# Mutating an antibody Fv against an NlpC/P60 domain-containing protein

The target, an NlpC/P60 domain-containing protein (residues unprefixed): MDSGRSPGDHARGAARQGAYAGGAEAEAGAGVREPGGGADRVTERLPAEFWATPYVGRRYPGSRSVAERPGLAEGANCQLFAYAVLAHFGLHVPAWRSSDLWADTERSVRVRTPEPLDLALFNRADDAWGAHVGVVAGEGLVLHLCAEVGRPAVWPPGAFAARERYRTLLGHKRLRAS

The starting Fv (heavy chain H: and light chain L:, each numbered sequentially): VH: QVQLQHSGGGLEQPGGSLRISCAASGFDFDDTFMSWVRQAPGKGLQWVSTITPDGSFAHYADSVRGRFTVSRDTSKNMVYLQMNSLRVEDTALYYCVKELAVFDFWGQGTLVTVSS VL: DIQMTQSPATLSVSPGETVTLSCRASQSIAFALAWYRHKAGQAPMILVSGARILESGAPARFSGSGYGTEFTLTITSLQSEDFAVYYCLQQFGLADTFGQGTKVEVK

Backbone model:
């Protein structure tokens, strides 16, 4: 897990995959087709190159590696990936760490009811420092890139809750329209 | 250039144990997932196990969970697969595989044979 | 686990032909699919990732297509090295799953 340049999360370039089984929640998340879910079906409209993005913890927003080689071709941490997904849909997120994202009130707003393209924040506790960031993909599902899996995944809430690293959902952030 | 050098294959009896190894070079091992994939004689490819870059998580196919243990040693750029309680159906060519989102480079494999 | 089914099991074709191989997932895997060519006596080689992205080093005659549950690999103008077994792989779930393979053999 990783929140970009937070000292604790920055030092951690890897994650865990043992608790998230490819069980029913992953299968349900991956296989759900809903009527009227066009643009709100983030995964359906996301270009194929996003799905080949490897997890690379040192490639967080604002890192030297990203400044030198922008984009996802060299891999991403959770935030760089999430922000790139939003950018694809026209929503531009500054190179924030998770704590800056959570604290911001100028370009984003905390929302109680998540909608597609909102950002979801998870951590071990109610602490935005080092929080994991994913993209709401609809139907309660979250698209994310984590060190535990090493490639993009779509998880239901139960998969996050089952892991100590993600057991606390801090909440959701919605980017204001430009 | 990426290199994955296998060692440690051989013959064992059912119920026995064997450890196979893979030495990695030519890429950033500390940032890379490593996987084992096997192919039994006359059969297709089967994923066996994956280990995270820092070794904090390991995942296993159902057929080997509880019997096989994947590990890595970052200081030596080594990946290991400890195979316990071997069965005849574990007979296969075992590939060490570099993984950055996909299996992008494969070693030549090492043969493990389990027979009475 | 997500099941991957390839068809046909075997394809007998002549050099220079264009062929299309199919792979079906038991549930949606979005674009999380890769294609591999496995020639006898050699390690598997990645051809396509993300369902549609031709990998570095893969010949331009290969192309991938699909999303969700239905995927194809097209090989235009088959070369001698293309007579091999082809595997699709899903890496959407925690358990990675290969299809059973399609053998492409000379007619």
């Amino acid at each position: 897990m990783d929140s970009g340049r937070s000292p604790g999360d920055h030092a951690r370039g890897a994650a865990r995959q043992g608790a998230y089984a490819g069980g029913a929640e992953a299968e349900a998340g991956a296989g759900v087709r809903e009527p009227g879910g066009g643009a709100d079906r983030v995964t359906e409209r996301l270009p194929a190159e996003f799905w080949a993005t490897p997890y690379v913890g040192r490639r967080y927003p604002g890192s030297r590696s990203v400044a030198e080689r922008p984009g996802l071709a060299e891999g991403a941490n959770c935030q760089l990936f999430a922000y790139a997904v939003l950018a694809h849909f026209g929503l531009h997120v500054p190179a924030w760490r998770s704590s800056d994202l959570w604290a911001d009130t100028e370009r984003s707003v905390r929302v109680r009811t998540p909608e597609p393209l909102d950002l979801a924040l998870f951590n071990r506790a109610d602490d935005a420092w080092g929080a994991h960031v994913g993209v709401v993909a609809g139907e309660g599902l979250v698209l994310h890139l984590c060190a535990e899996v090493g490639r993009p995944a779509v998880w239901p809430p139960g998969a996050f809750a089952a892991r100590e690293r993600y057991r606390t959902l801090l909440g959701h952030k919605r980017l204001r329209a430009s | 250039q990426v290199q994955l050098q296998h060692s440690g294959g051989g013959l064992e009896q059912p119920g026995g144990s064997l450890r196979i190894s893979c030495a990695a070079s030519g890429f950033d091992f500390d940032d890379t997932f490593m996987s084992w994939v096997r192919q039994a004689p006359g059969k297709g490819l089967q994923w066996v196990s994956t280990i995270t870059p820092d070794g904090s998580f390991a995942h296993y196919a159902d057929s080997v969970r509880g019997r096989f243990t994947v590990s890595r040693d970052t200081s030596k750029n080594m990946v290991y697969l400890q195979m316990n309680s071997l069965r005849v159906e574990d007979t296969a060519l075992y590939y060490c595989v570099k993984e950055l989102a996909v299996f992008d480079f494969w070693g030549q494999g090492t043969l493990v044979t389990v027979s009475s | 686990d997500i099941q991957m089914t390839q068809s046909p099991a075997t394809l007998s074709v002549s050099p220079g032909e264009t062929v299309t191989l199919s792979c079906r997932a038991s549930q949606s895997i979005a674009f999380a699919l890769a294609w591999y060519r496995h020639k006898a006596g050699q390690a598997p080689m990645i051809l396509v990732s993300g369902a549609r992205i031709l990998e570095s080093g893969a010949p331009a005659r290969f192309s991938g297509s699909g999303y969700g549950t239905e995927f194809t690999l097209t090989i235009t103008s088959l070369q001698s090295e293309d007579f091999a077994v082809y595997y699709c792989l899903q890496q959407f779930g925690l358990a990675d799953t290969f299809g059973q393979g399609t053998k492409v053999e000379v007619k």

All complex structures and binding effects were computed, not measured.

## H:T52->S and L:I29->V

This pair was predicted to improve binding and became the baseline. In CDR-H2, H:T52 had rested against E148, whereas the smaller serine only grazed A147. The pose shifted, letting H:F57 reach A147 and H:H59 hydrogen-bond to E148, which may explain the gain. Neither residue at L:29 held a lasting target contact.

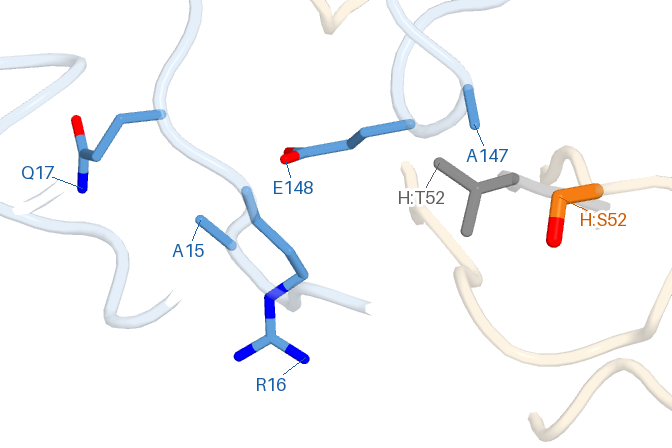
H:T52->S near A147 and E148, with the old side chain gray, the new one orange and target residues blue. These views use one predicted model apiece and draw its polar contacts as dashes; a bond that most other predictions lack is treated as absent in the text.

## H:F57->D and L:I53->R

The mutant ranked far lower. H:F57 had covered A147 and E148, and L:I53, in CDR-L2, had lain against A48 and E49. No reliable complex emerged, but aspartate plausibly cost aromatic packing and repelled E148.

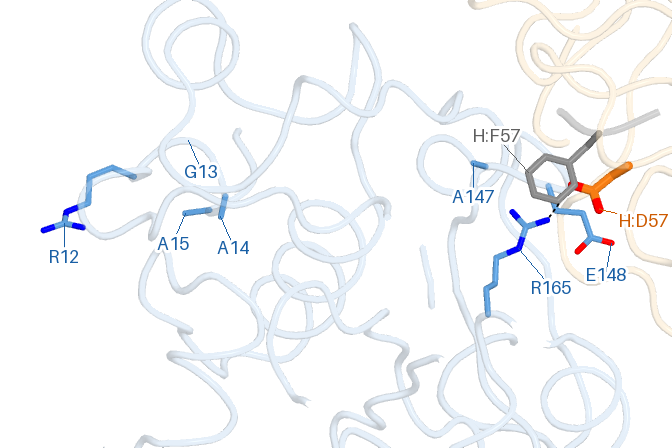
H:F57->D with target residues including A147, E148 and R165.

## H:F33->W and L:G93->V

Predicted binding weakened sharply. In CDR-H1, H:F33 had spanned E148, V149 and G150; tryptophan lost E148 as the pose moved. In CDR-L3, valine lost glycine's backbone hydrogen bond to R151. Either larger side chain may have crowded this target loop.

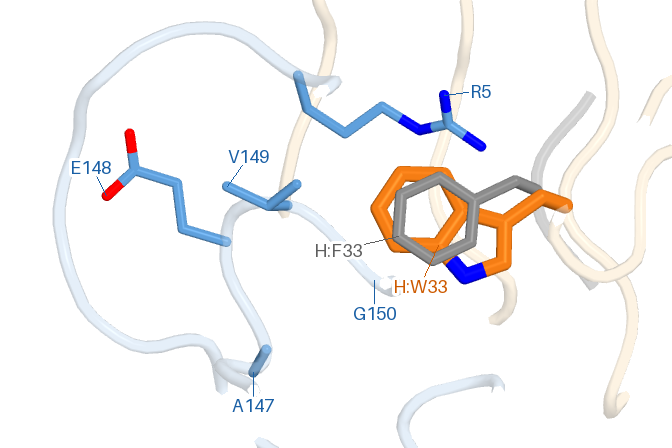
H:F33->W beside the target's A147 to G150.

## H:D31->T, L:F31->W, L:R52->N and L:L94->G

Together these were predicted to impair binding severely. They removed the salt bridges from H:D31 to R58 and from L:R52 to E25, enlarged the ring lying on A48 and W51, and deleted a peripheral leucine. Without a dependable pose, no single cause could be identified.

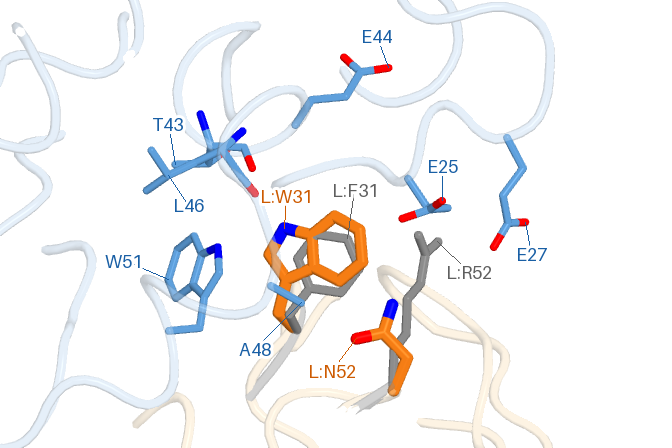
L:F31->W and L:R52->N, overlaid on the baseline pose, near E25, A48 and W51.

## H:F33->V and H:F57->L

The modelled interaction got much weaker. Valine merely brushed A147 and G150, and leucine kept E148 but lost A147. New light-chain contacts in the shifted pose did not compensate, suggesting that the target loop needed at least one of these flat rings.

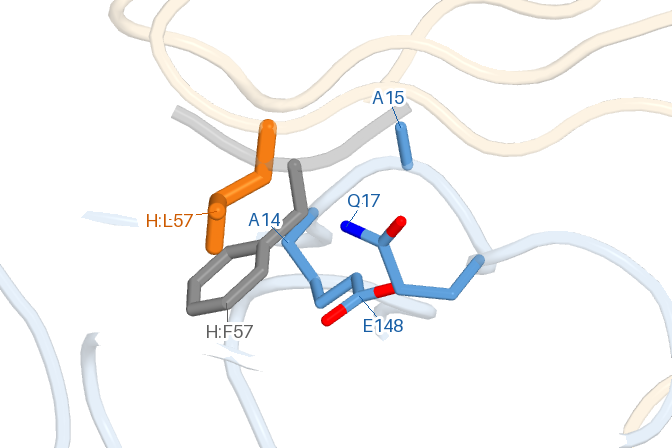
H:F57->L near Q17 and E148, with the baseline overlaid on the new pose.

## H:F33->L, H:H59->Y, L:S28->H and L:L94->I

This mutant ranked far below the baseline. It replaced both the ring on E148 to G150 and the histidine hydrogen-bonded to E148, likelier causes than the changes at L:S28 and L:L94, which had little or no target contact. Its placement was too uncertain to reveal new contacts.

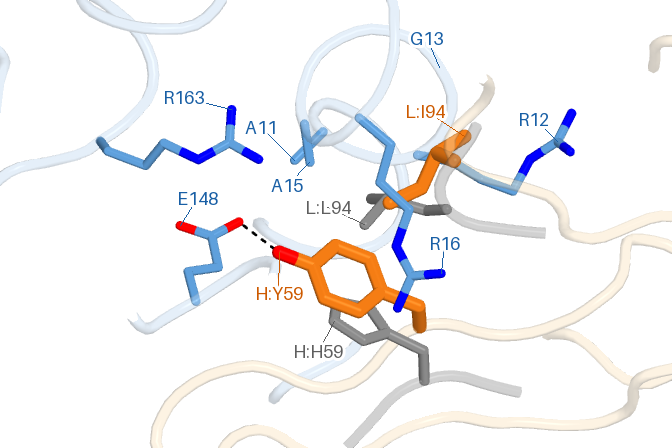
L:L94->I and H:H59->Y near R16, E148 and R163.

## H:E99->N and L:Q91->L

The Fv was predicted to bind more tightly, and both mutations were kept. Leucine preserved the packing and backbone hydrogen bond that L:Q91 had made with R151, perhaps suiting the arginine's aliphatic stem better. However, asparagine gave up CDR-H3's salt bridge to R151, and H:H59 lost its hydrogen bond to E148, so the contacts did not explain the gain.

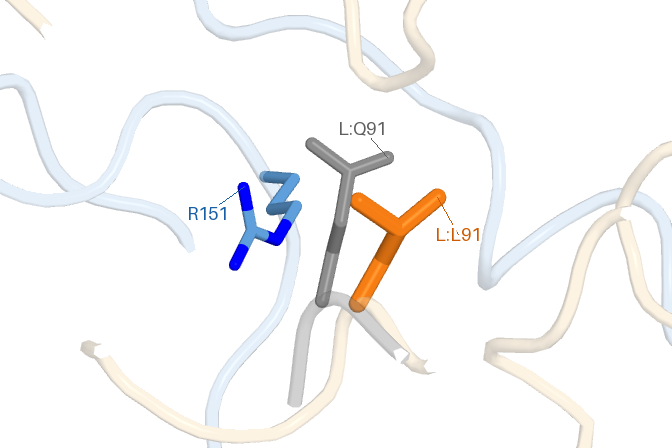
L:Q91->L beside R151.

## H:D31->R, H:F57->L, H:L100->F and L:F31->Y

The ranking was essentially unchanged, so the baseline stayed. Arginine replaced the salt bridge to R58 with a like-charge pairing, and H:L57 lost A147. Meanwhile, H:F100 extended from P54 to V56, and tyrosine added a hydrogen bond to the E44 backbone. Gains and losses may have cancelled.

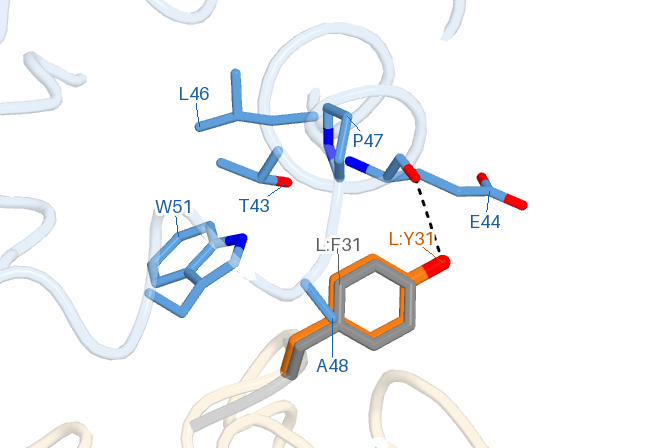
L:F31->Y near E44, A48 and W51.

## H:A101->L and L:F31->Y

These mutations were predicted to weaken binding. In CDR-H3, leucine added R151 to alanine's contacts with A52 and P54, but neighboring H:L100 lost P54, suggesting crowding. Tyrosine lay on A48 and W51 as phenylalanine had, this time without a hydrogen bond, while L:I53 lost A48.

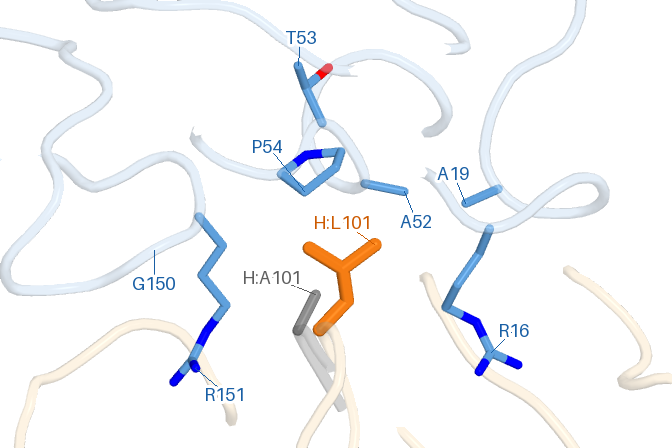
H:A101->L near A52, P54 and R151, with the baseline overlaid on the new pose.

## H:F33->L, H:P53->K, L:F31->Y and L:L91->I

The mutant was predicted to bind far more weakly. Lysine gained a hydrogen bond to the Y55 backbone, tyrosine added P47, and isoleucine retained the R151 contacts. Yet H:L33 lost E148, H:F57 lost A147, and L:G93 lost its bond to R151. A looser grip on that loop probably outweighed the additions.

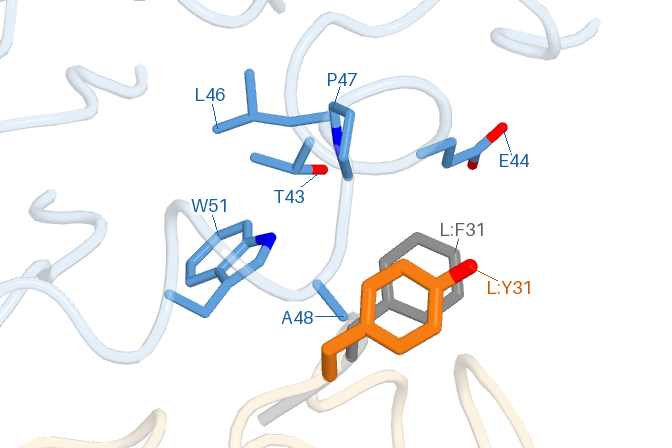
L:F31->Y near P47, A48 and W51.

## L:F31->G, L:R52->S, L:I53->K and L:D96->P

The modelled interaction got stronger, making this the new baseline. Glycine surrendered most of the packing on A48 and W51, serine skimmed A48, and proline gave up a salt bridge to R151. Lysine lay against E49, where its positive charge may have helped, and H:H59 regained its hydrogen bond to E148. No mutation could be credited individually.

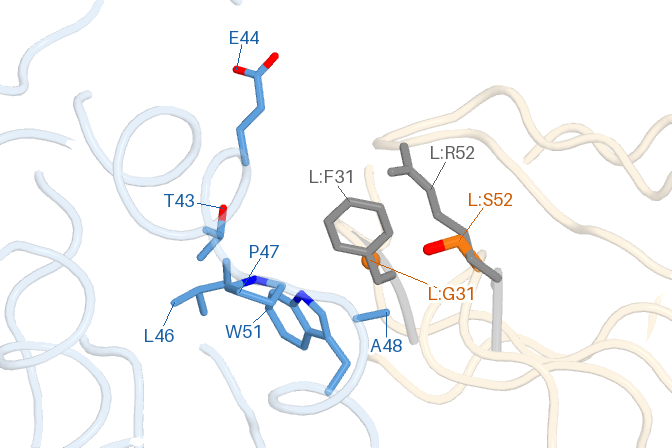
L:F31->G and L:R52->S near E44, A48 and W51.

## L:S28->N, L:A32->G, L:L91->D and L:G93->A

The ranking fell steeply. Contacts at L:28 and L:32 remained minimal or absent. Although aspartate offered a charge complementary to R151, both L:91 and L:93 lost their backbone hydrogen bonds to it as the pose shifted. The backbone geometry of CDR-L3 seemed to matter more than charge.

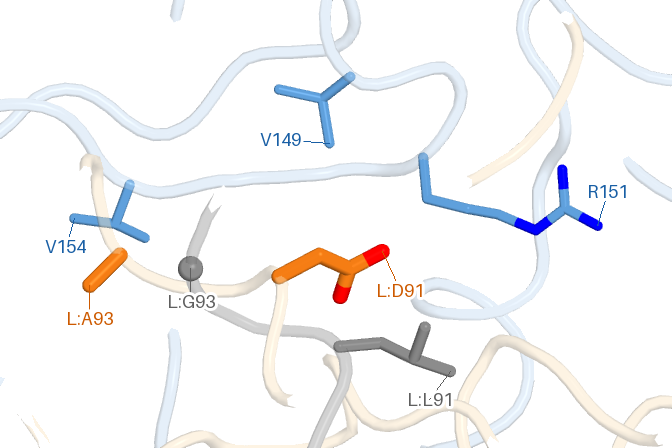
L:L91->D and L:G93->A near V149, R151 and V154.

## L:G31->S and L:K53->H

A large loss of binding was predicted. Serine made fuller contact with W51, but the shorter, mostly neutral histidine lost lysine's contact with E49. The pose moved, separating H:F33 from V149 and H:H59 from E148, so light-chain changes apparently disturbed the heavy chain's hold.

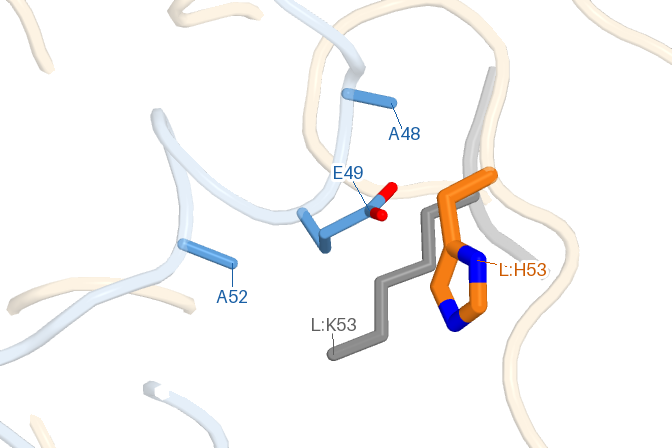
L:K53->H near A48, E49 and A52.

## H:F57->D and L:G50->M

This pair ranked far lower and gave no trustworthy pose. Aspartate again replaced the ring beside acidic E148, while methionine added bulk in CDR-L2 where glycine had just touched A48 and W51. Repulsion, crowding or both could have been responsible.

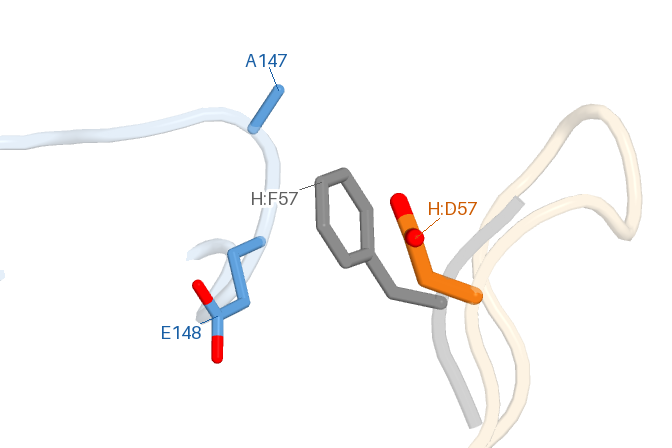
H:F57->D, overlaid on the baseline pose, beside A147 and E148.

## What the predictions favored for this target

The best design carried H:T52->S, H:E99->N, L:I29->V, L:F31->G, L:R52->S, L:I53->K, L:Q91->L and L:D96->P, and ranked far above the start.

Its sequence: VH: QVQLQHSGGGLEQPGGSLRISCAASGFDFDDTFMSWVRQAPGKGLQWVSTISPDGSFAHYADSVRGRFTVSRDTSKNMVYLQMNSLRVEDTALYYCVKNLAVFDFWGQGTLVTVSS VL: DIQMTQSPATLSVSPGETVTLSCRASQSVAGALAWYRHKAGQAPMILVSGASKLESGAPARFSGSGYGTEFTLTITSLQSEDFAVYYCLQLFGLAPTFGQGTKVEVK

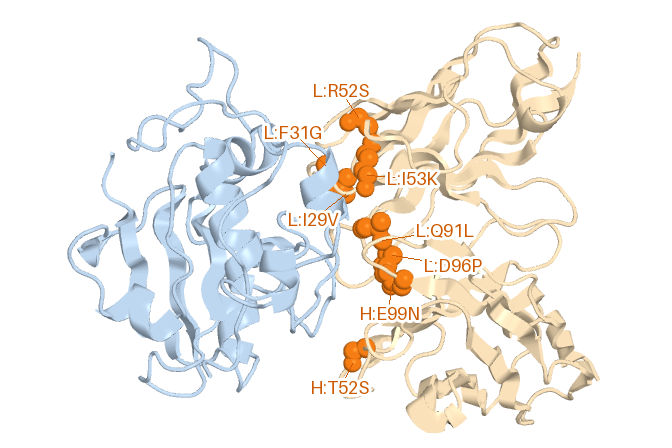
The final complex, with the target pale blue, the binder pale orange and mutated side chains as orange spheres.

The predictions favored a close fit around the target's A147 to R151 loop: phenylalanine at H:33 and H:57, histidine at H:59 to hydrogen-bond with E148, and leucine at L:91 and glycine at L:93 binding R151 through their backbones. Salt bridges to R151 appeared dispensable.

Around this core, the favored design paired acidic H:D31 with R58 and long, basic L:K53 with E49. Nonpolar H:L100 and small H:A101 covered P54, L:A30 met W51, L:F92 met V154, and framework L:Y67 hydrogen-bonded to T43 and the E44 backbone. No ring was needed at L:31.

Mutations were always combined, so individual effects remained inferences. With that caveat, the predictions argued against replacing H:F33, putting aspartate at H:57 or L:91, and enlarging L:G93 or H:A101.